Mutating a minibinder against an Acidisoma decarboxylase

The target is 2-oxo-4-hydroxy-4-carboxy-5-ureidoimidazoline decarboxylase from an unclassified Acidisoma.

Target sequence: MTTPEDGSGRQPMAAVNEMPTEEFVEAFSDLCGSGWIAPRLAGQRPFASRHLMLSALTAVVRNAPEEDQKALLACFAAAPSLPKDDAETAKRRSAYEARFGQPFIMAPDGGRSHEAVKAALRARLHATEAEERQTAIDEIVKIIGARLDRLVADGPGGERAA

Starting binder sequence: SLSAAEKKKLRRKEFLKLYKKVLKKYKAFLKKNPGASAAERHAEWKKLLRKALRAMKERGKTGPEGPPTIEDYVFFMNHQQKLKNQ

Structure prediction before any mutation:
Amino acid sequence: MTTPEDGSGRQPMAAVNEMPTEEFVEAFSDLCGSGWIAPRLAGQRPFASRHLMLSALTAVVRNAPEEDQKALLACFAAAPSLPKDDAETAKRRSAYEARFGQPFIMAPDGGRSHEAVKAALRARLHATEAEERQTAIDEIVKIIGARLDRLVADGPGGERAA
Amino acid sequence: SLSAAEKKKLRRKEFLKLYKKVLKKYKAFLKKNPGASAAERHAEWKKLLRKALRAMKERGKTGPEGPPTIEDYVFFMNHQQKLKNQ
């Protein structure tokens, strides 16, 4: 039985920890396009807090087999478009995709400028495959973490409001 | 009595049967609702998926294959994602 998410549409942490695995898998299936994150996150329950749930999510993604990580990176959304009159950035983005076989992934952090995106693309194009996989995974965790924050209410499953 | 490997094989066979039912029902929904928005289509897919996952759990309570494991859910969810992208 799911406790109402009154006013926010978010699941209470107690419900997250107590719901049957098949309900968890469906409820969190939209965290990303990959099929392995929600089930493996369910296997890490219980979470003492939303923060610890995010830590568990991070560990699930970072510790996943390389092939699962590559599949995740291949299907994830690209960074926001840059102005069309910036042909050099378009060329670098194409070179990045050709080299790594994946879209360029960067979390939409508040305050990031087009210049910050360009600088990141330039630097990451020259990283090794292993370094870039970890950098892209870090960006994905930021994106998925923000989605998780919108799905799960503040407060732990056993913690009372003072 | 079935080994762990034999139980796993049976569970995955049942997931694939349930998945075929989900796809059939989803295609029927699309045919009946050609004007459905992307959000409406996604909501229907999730509803059908939830029913299939619940059915698999209920079957495993008494069936010889036993309840699904985490990696069985990974198998199913990866499989449904490939077909949703078609």

All structures and binding effects here are computed, not measured.

Under the R59Y variant, interaction with the target is predicted to be favored. Neither arginine nor tyrosine at this position in the binder's second helix makes lasting contact with the target. Binder Leu53 does settle against target Val25 and Glu26, so the benefit may be indirect. This variant becomes the template.

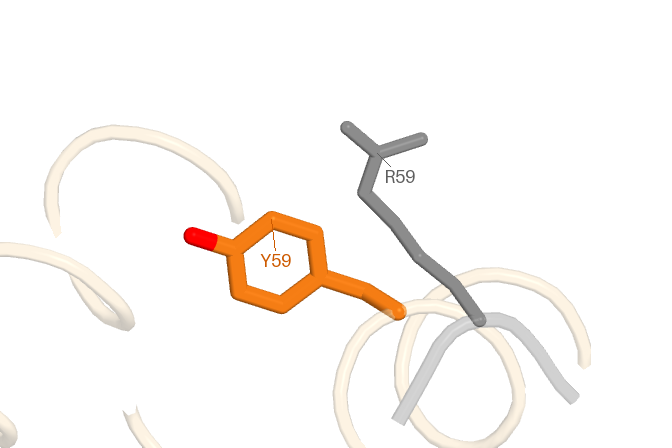
R59Y, with the old side chain gray and the new one orange; target residues, blue in the close-ups, are too distant to appear here. Only one of the repeated predictions is pictured each time, with dashes for its possible hydrogen bonds; the text goes by what most predictions agree on, which may be fewer bonds.

After K57A+Q81M, the binder shows a predicted gain in affinity over the template. Ala57 gives up the lysine's salt bridge to target Glu22 but still touches it. In the third helix, Gln81 met only target Ser34, whereas the flexible, nonpolar Met81 lies along Ser29, Gly33 and Ser34. Binder Leu49 also gains contact with target Glu26, Met77 with Pro39, and Lys84 forms a salt bridge to Asp30. Better coverage of the target loop may help, though the mutations are not tested separately. Both join R59Y in the template.

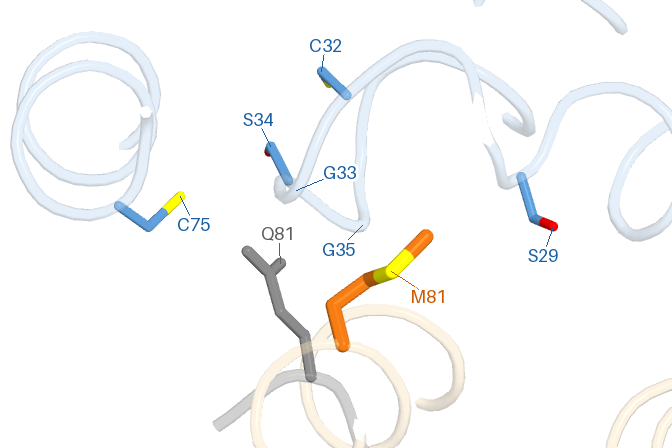
Q81M beside target Ser29, Gly33 and Ser34.

I70W likely makes the binder looser than the template. Ile70, in the third helix, rests against target Pro39, Arg40 and Gly43. Tryptophan keeps Gly43 but trades the others for Thr21 and Ala42, suggesting that its broad ring cannot sit where isoleucine does. Ile70 stays.

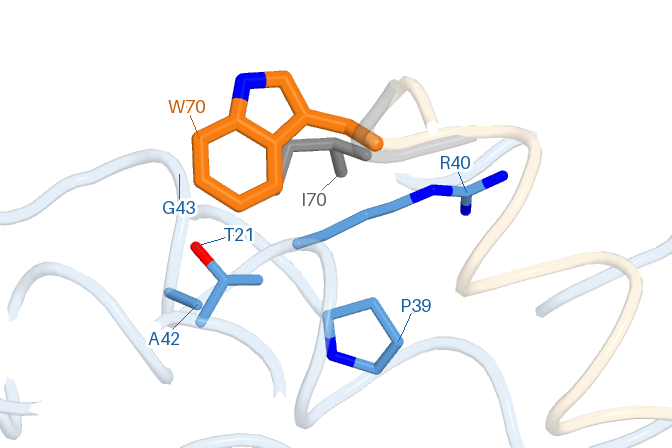
I70W among target Thr21, Pro39, Arg40, Ala42 and Gly43.

Should the binder carry Y73R, its affinity is expected to fall. Tyr73 spans target Thr21, Glu22, Val25 and Pro39, while arginine retains only Thr21 and Pro39. Binder Met77 also loses target Pro39, and Met81 loses Ser34. Despite the acidic Glu22 nearby, this patch seems to suit an aromatic face better than a positive charge. Tyr73 is retained.

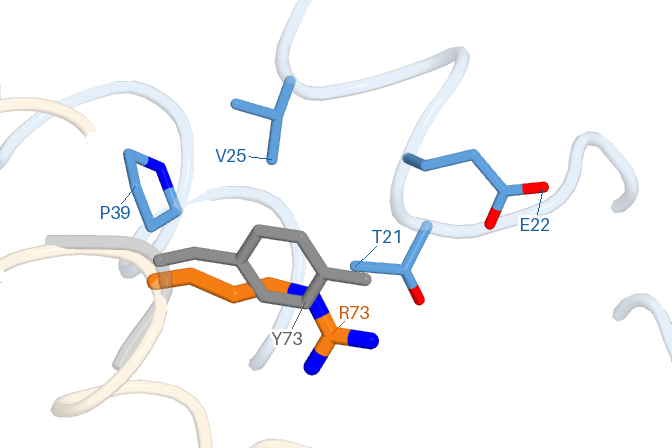
Y73R with target Thr21, Glu22, Val25 and Pro39.

Modeling suggests that, upon E71D+M77L, the binder loses affinity. Asp71 keeps the charge of glutamate but is shorter, and the salt bridge to target Arg40 disappears. Leu77 touches target Val25, Gly35 and Pro39 just as methionine did. Binder Val74, Lys84 and Asn85 also lose contacts. The shortened acid is a plausible cause, but leucine may contribute. Neither mutation is kept.

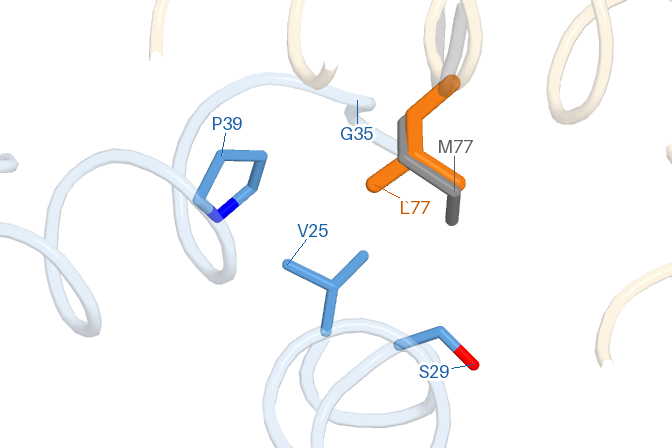
M77L with target Val25, Gly35 and Pro39.

The K46N+E71M substitutions sharply reduce predicted affinity. Lys46, in the second helix, forms salt bridges to target Glu26 and Asp30 and hydrogen bonds to Ser29 and the Glu26 backbone. The short, neutral asparagine only grazes Asp30. Met71 likewise brushes target Arg40 without pairing with it. Removing complementary charges from both helices probably explains the drop, in unknown shares. The template is unchanged.

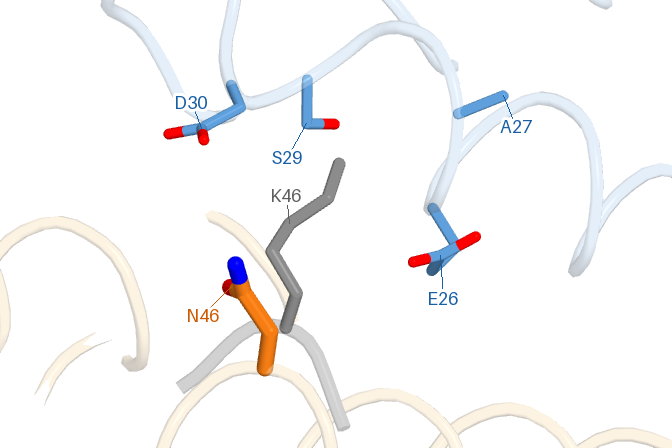
K46N near target Glu26, Ser29 and Asp30.

Under the R54Q variant, the modeled interaction is essentially unaffected. Arginine and glutamine at this second-helix position both only skim target Glu22, so the charge appears to add little. The template keeps Arg54.

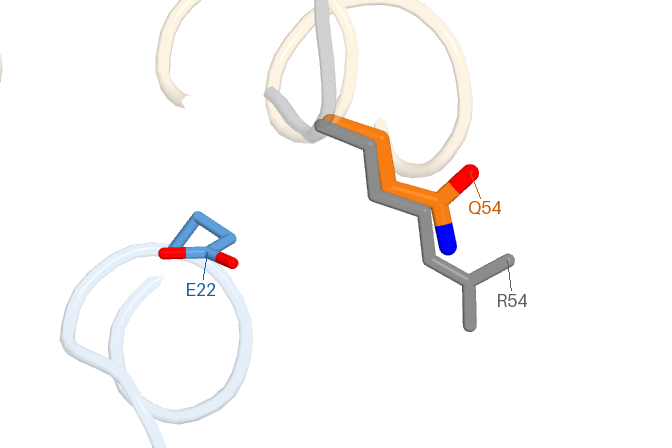
R54Q beside target Glu22.

After L53A, the binder shows a large predicted loss in affinity relative to the template. Leu53 leans on target Val25 and Glu26, whereas alanine reaches neither and makes only marginal contact with Glu22. Binder Lys46 loses its hydrogen bond to the target Glu26 backbone, Leu49 leaves Glu26, and Met77 leaves Pro39. A new salt bridge from binder Arg54 to target Glu23 does not compensate. Leucine's nonpolar bulk seems to seat the surrounding interface, and it stays.

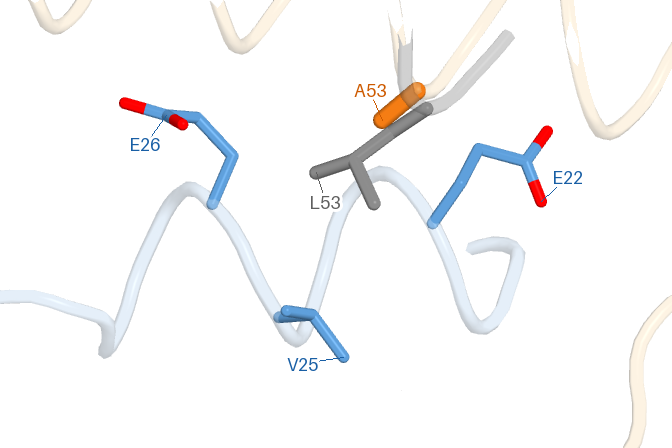
L53A with target Glu22, Val25 and Glu26.

A57Y+V74H likely makes the binder much looser than the template. Tyr57 touches target Glu22, as alanine did. His74 keeps the valine's contacts with target Trp36 and Pro39 but loses Arg40. The salt bridge from binder Glu71 to Arg40 and the hydrogen bond from binder Asn78 to the target Gly35 backbone also vanish. A larger, polar ring at 74 may unsettle the third helix, although Tyr57 could share the blame. Both are dropped.

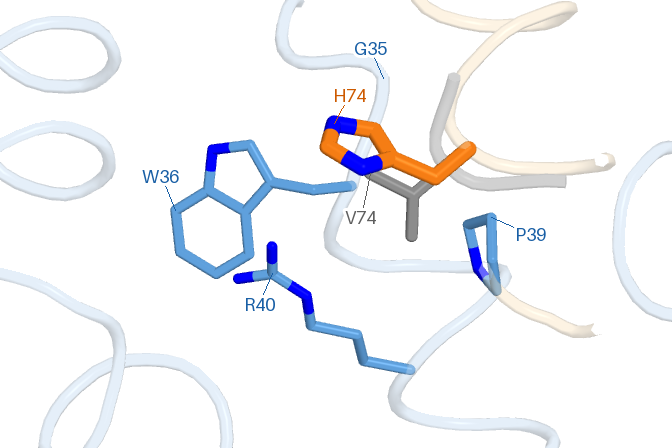
V74H with target Trp36, Pro39 and Arg40.

Should the binder carry V74L, its affinity is predicted to fall. Leucine still meets target Trp36, Pro39 and Arg40, but binder Ile70 comes away from Pro39 and Arg40, and Glu71 loses its salt bridge. As with histidine, extra bulk here seems to displace the neighbors, even when it is nonpolar. Val74 remains.

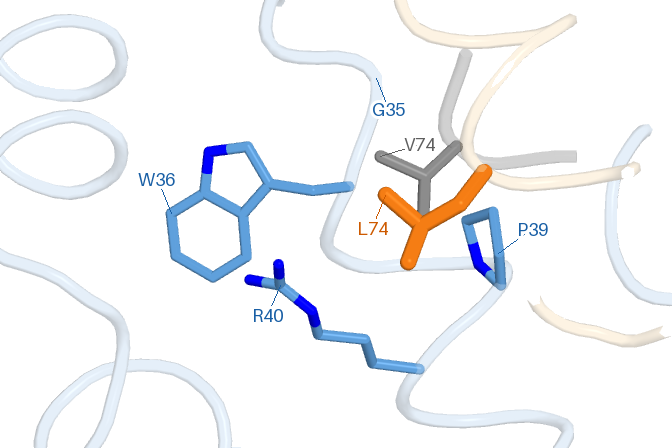
V74L against target Trp36, Pro39 and Arg40.

Modeling suggests that, upon P67E+H79L, the binder roughly retains its affinity. Position 67 lies in a loop and 79 in the third helix, and neither engages the target consistently before or after mutation. Binder Leu49 loses contact with target Glu26 at little apparent cost. The pair is not adopted.

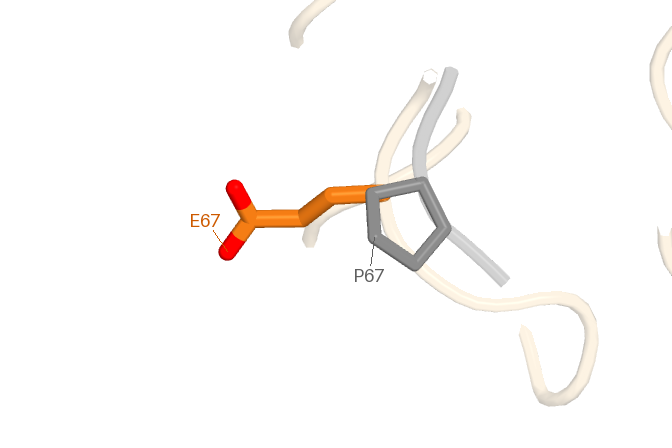
P67E, with no target residue near enough to draw.

The A57G+E71M substitutions greatly reduce predicted affinity. The variant cannot be placed reliably on the target, so its contacts are unknown. Glycine removes the methyl group that touched target Glu22 and may weaken the second helix, while methionine cannot form the salt bridge to target Arg40. Either could matter, and the template stands.

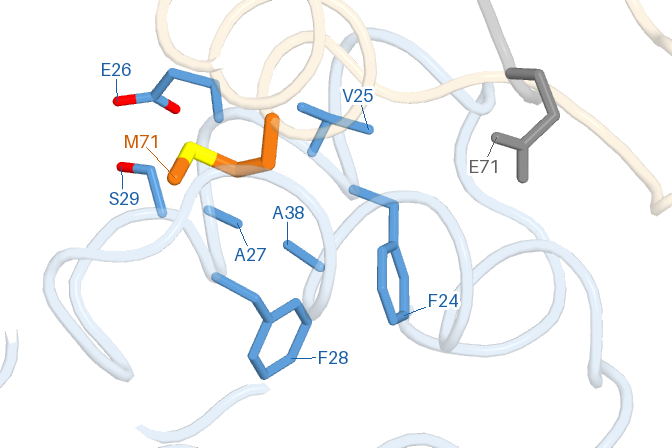
E71M, with the variant laid onto the template's pose, shown with target Phe24, Val25, Glu26 and Ala38.

Under the Y73K+V74L variant, the interaction is predicted to be strongly disfavored. Again no dependable binding arrangement emerges. Lysine removes the ring that covered target Thr21, Glu22, Val25 and Pro39, and V74L is already unfavorable alone. The result fits a need for both an aromatic at 73 and a compact neighbor. Neither mutation carries forward.

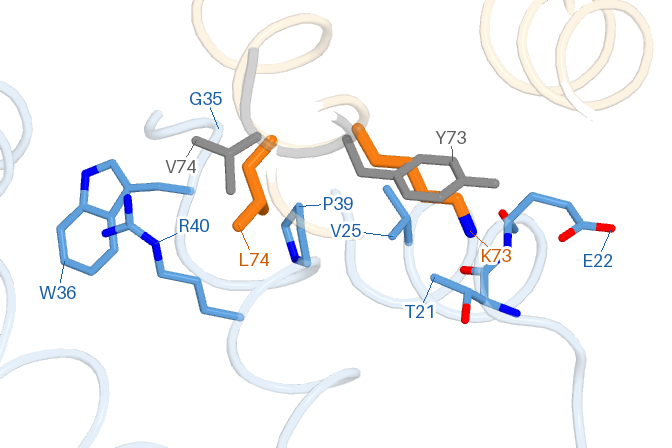
Y73K+V74L laid onto the template's pose, near target Thr21, Glu22, Val25, Trp36, Pro39 and Arg40.

After K46R+R54Q, the binder shows approximate parity with the template in predicted affinity. Arg46 preserves the salt bridges to target Glu26 and Asp30 and the hydrogen bond to the Glu26 backbone, though not the one to Ser29. Gln54 again just skims target Glu22. Set beside the asparagine variant, this suggests that a long, positive side chain is what counts at 46. The template is left as it is.

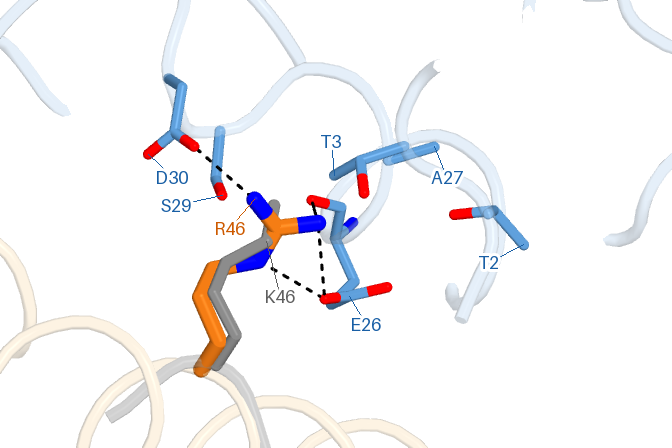
K46R with target Glu26, Ser29 and Asp30.

M77F+K84W likely makes the binder far looser than the template. Phe77 keeps target Val25 and Gly35 but loses Pro39. Trp84 forfeits the salt bridge to target Asp30 and finds no stable partner. Binder Leu53 also loses target Val25, Met81 loses Ser29, and Asn78 loses its hydrogen bond to Gly35. A rigid ring at 77 may crowd the interface, but its effect cannot be separated from the lost charge. Both are discarded.

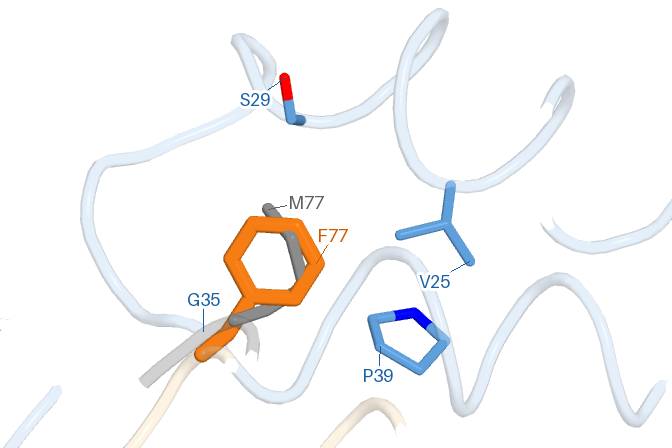
M77F with target Val25, Gly35 and Pro39.

Should the binder carry R54N, its affinity is expected to hold about steady. Asparagine, like arginine and glutamine, has only glancing contact with target Glu22, consistent with a tolerant position at the interface edge. Arg54 stays.

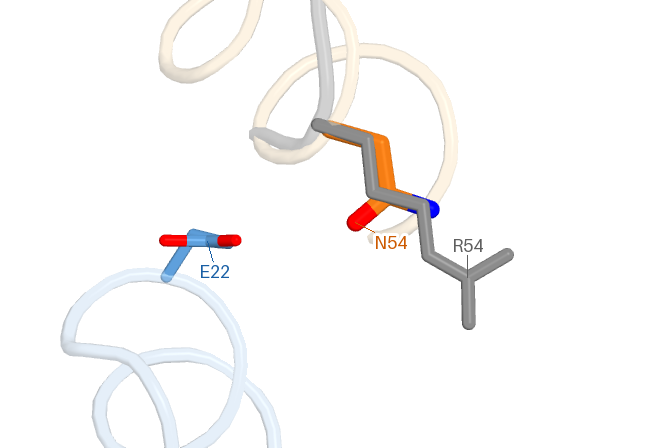
R54N beside target Glu22.

Modeling suggests that, upon K84R, the binder keeps about the same affinity. Arginine maintains the salt bridge to target Asp30 and adds a hydrogen bond to the Cys32 backbone. Meanwhile, binder Met81 loses target Ser34 and Asn85 loses its hydrogen bond to the Gly33 backbone, perhaps canceling the gain. Lys84 is retained.

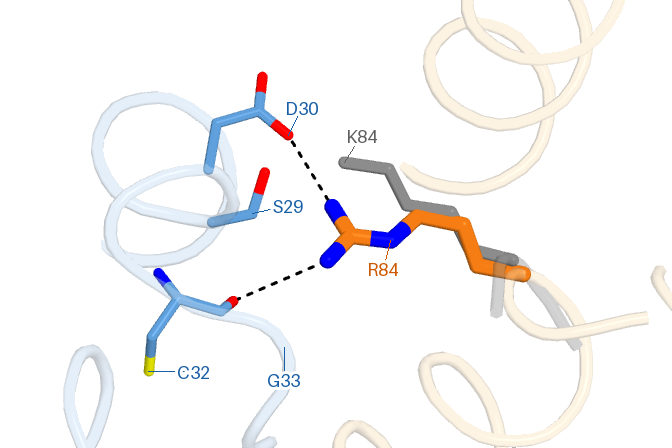
K84R with target Asp30, Cys32 and Gly33.

The best design overall carries K57A+R59Y+Q81M. It is predicted to bind better than the starting design, with a confidently modeled interface.

Final binder sequence: SLSAAEKKKLRRKEFLKLYKKVLKKYKAFLKKNPGASAAERHAEWKKLLRKALRAMAEYGKTGPEGPPTIEDYVFFMNHQMKLKNQ

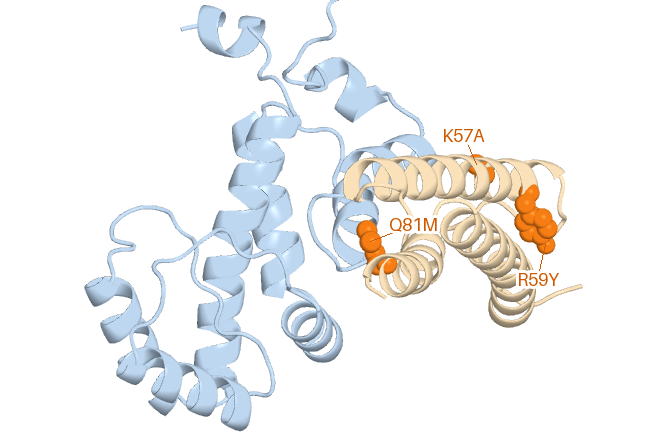
The final complex, with the target pale blue, the binder pale orange and the side chains changed from the start as orange spheres.

The predictions favor a binder that covers target Val25 and Pro39 with closely fitted, largely nonpolar side chains: leucine at 53, isoleucine at 70, tyrosine at 73, a compact valine at 74 and a flexible methionine at 77. Met81 extends this surface along the target loop at Ser29, Gly33 and Ser34, while Asn78 and Asn85 hydrogen bond to its backbone.

Around that core, the models favor complementary charges with enough reach. Lysine or arginine at 46 and 84, supported by His42 and Arg50, meets the target's acidic Glu26 and Asp30, and glutamate at 71 meets Arg40. Positions 54, 67 and 79 tolerate the changes tried, and the salt bridge from 57 appears dispensable.

The changes to avoid, by these predictions, are shrinking Leu53, enlarging Ile70 or Val74, and replacing Tyr73 with a basic residue. Removing the charge at 46, 71 or 84, shortening Glu71, placing a ring at 77, and putting glycine or tyrosine at 57 also look risky, though that evidence comes only from paired mutations.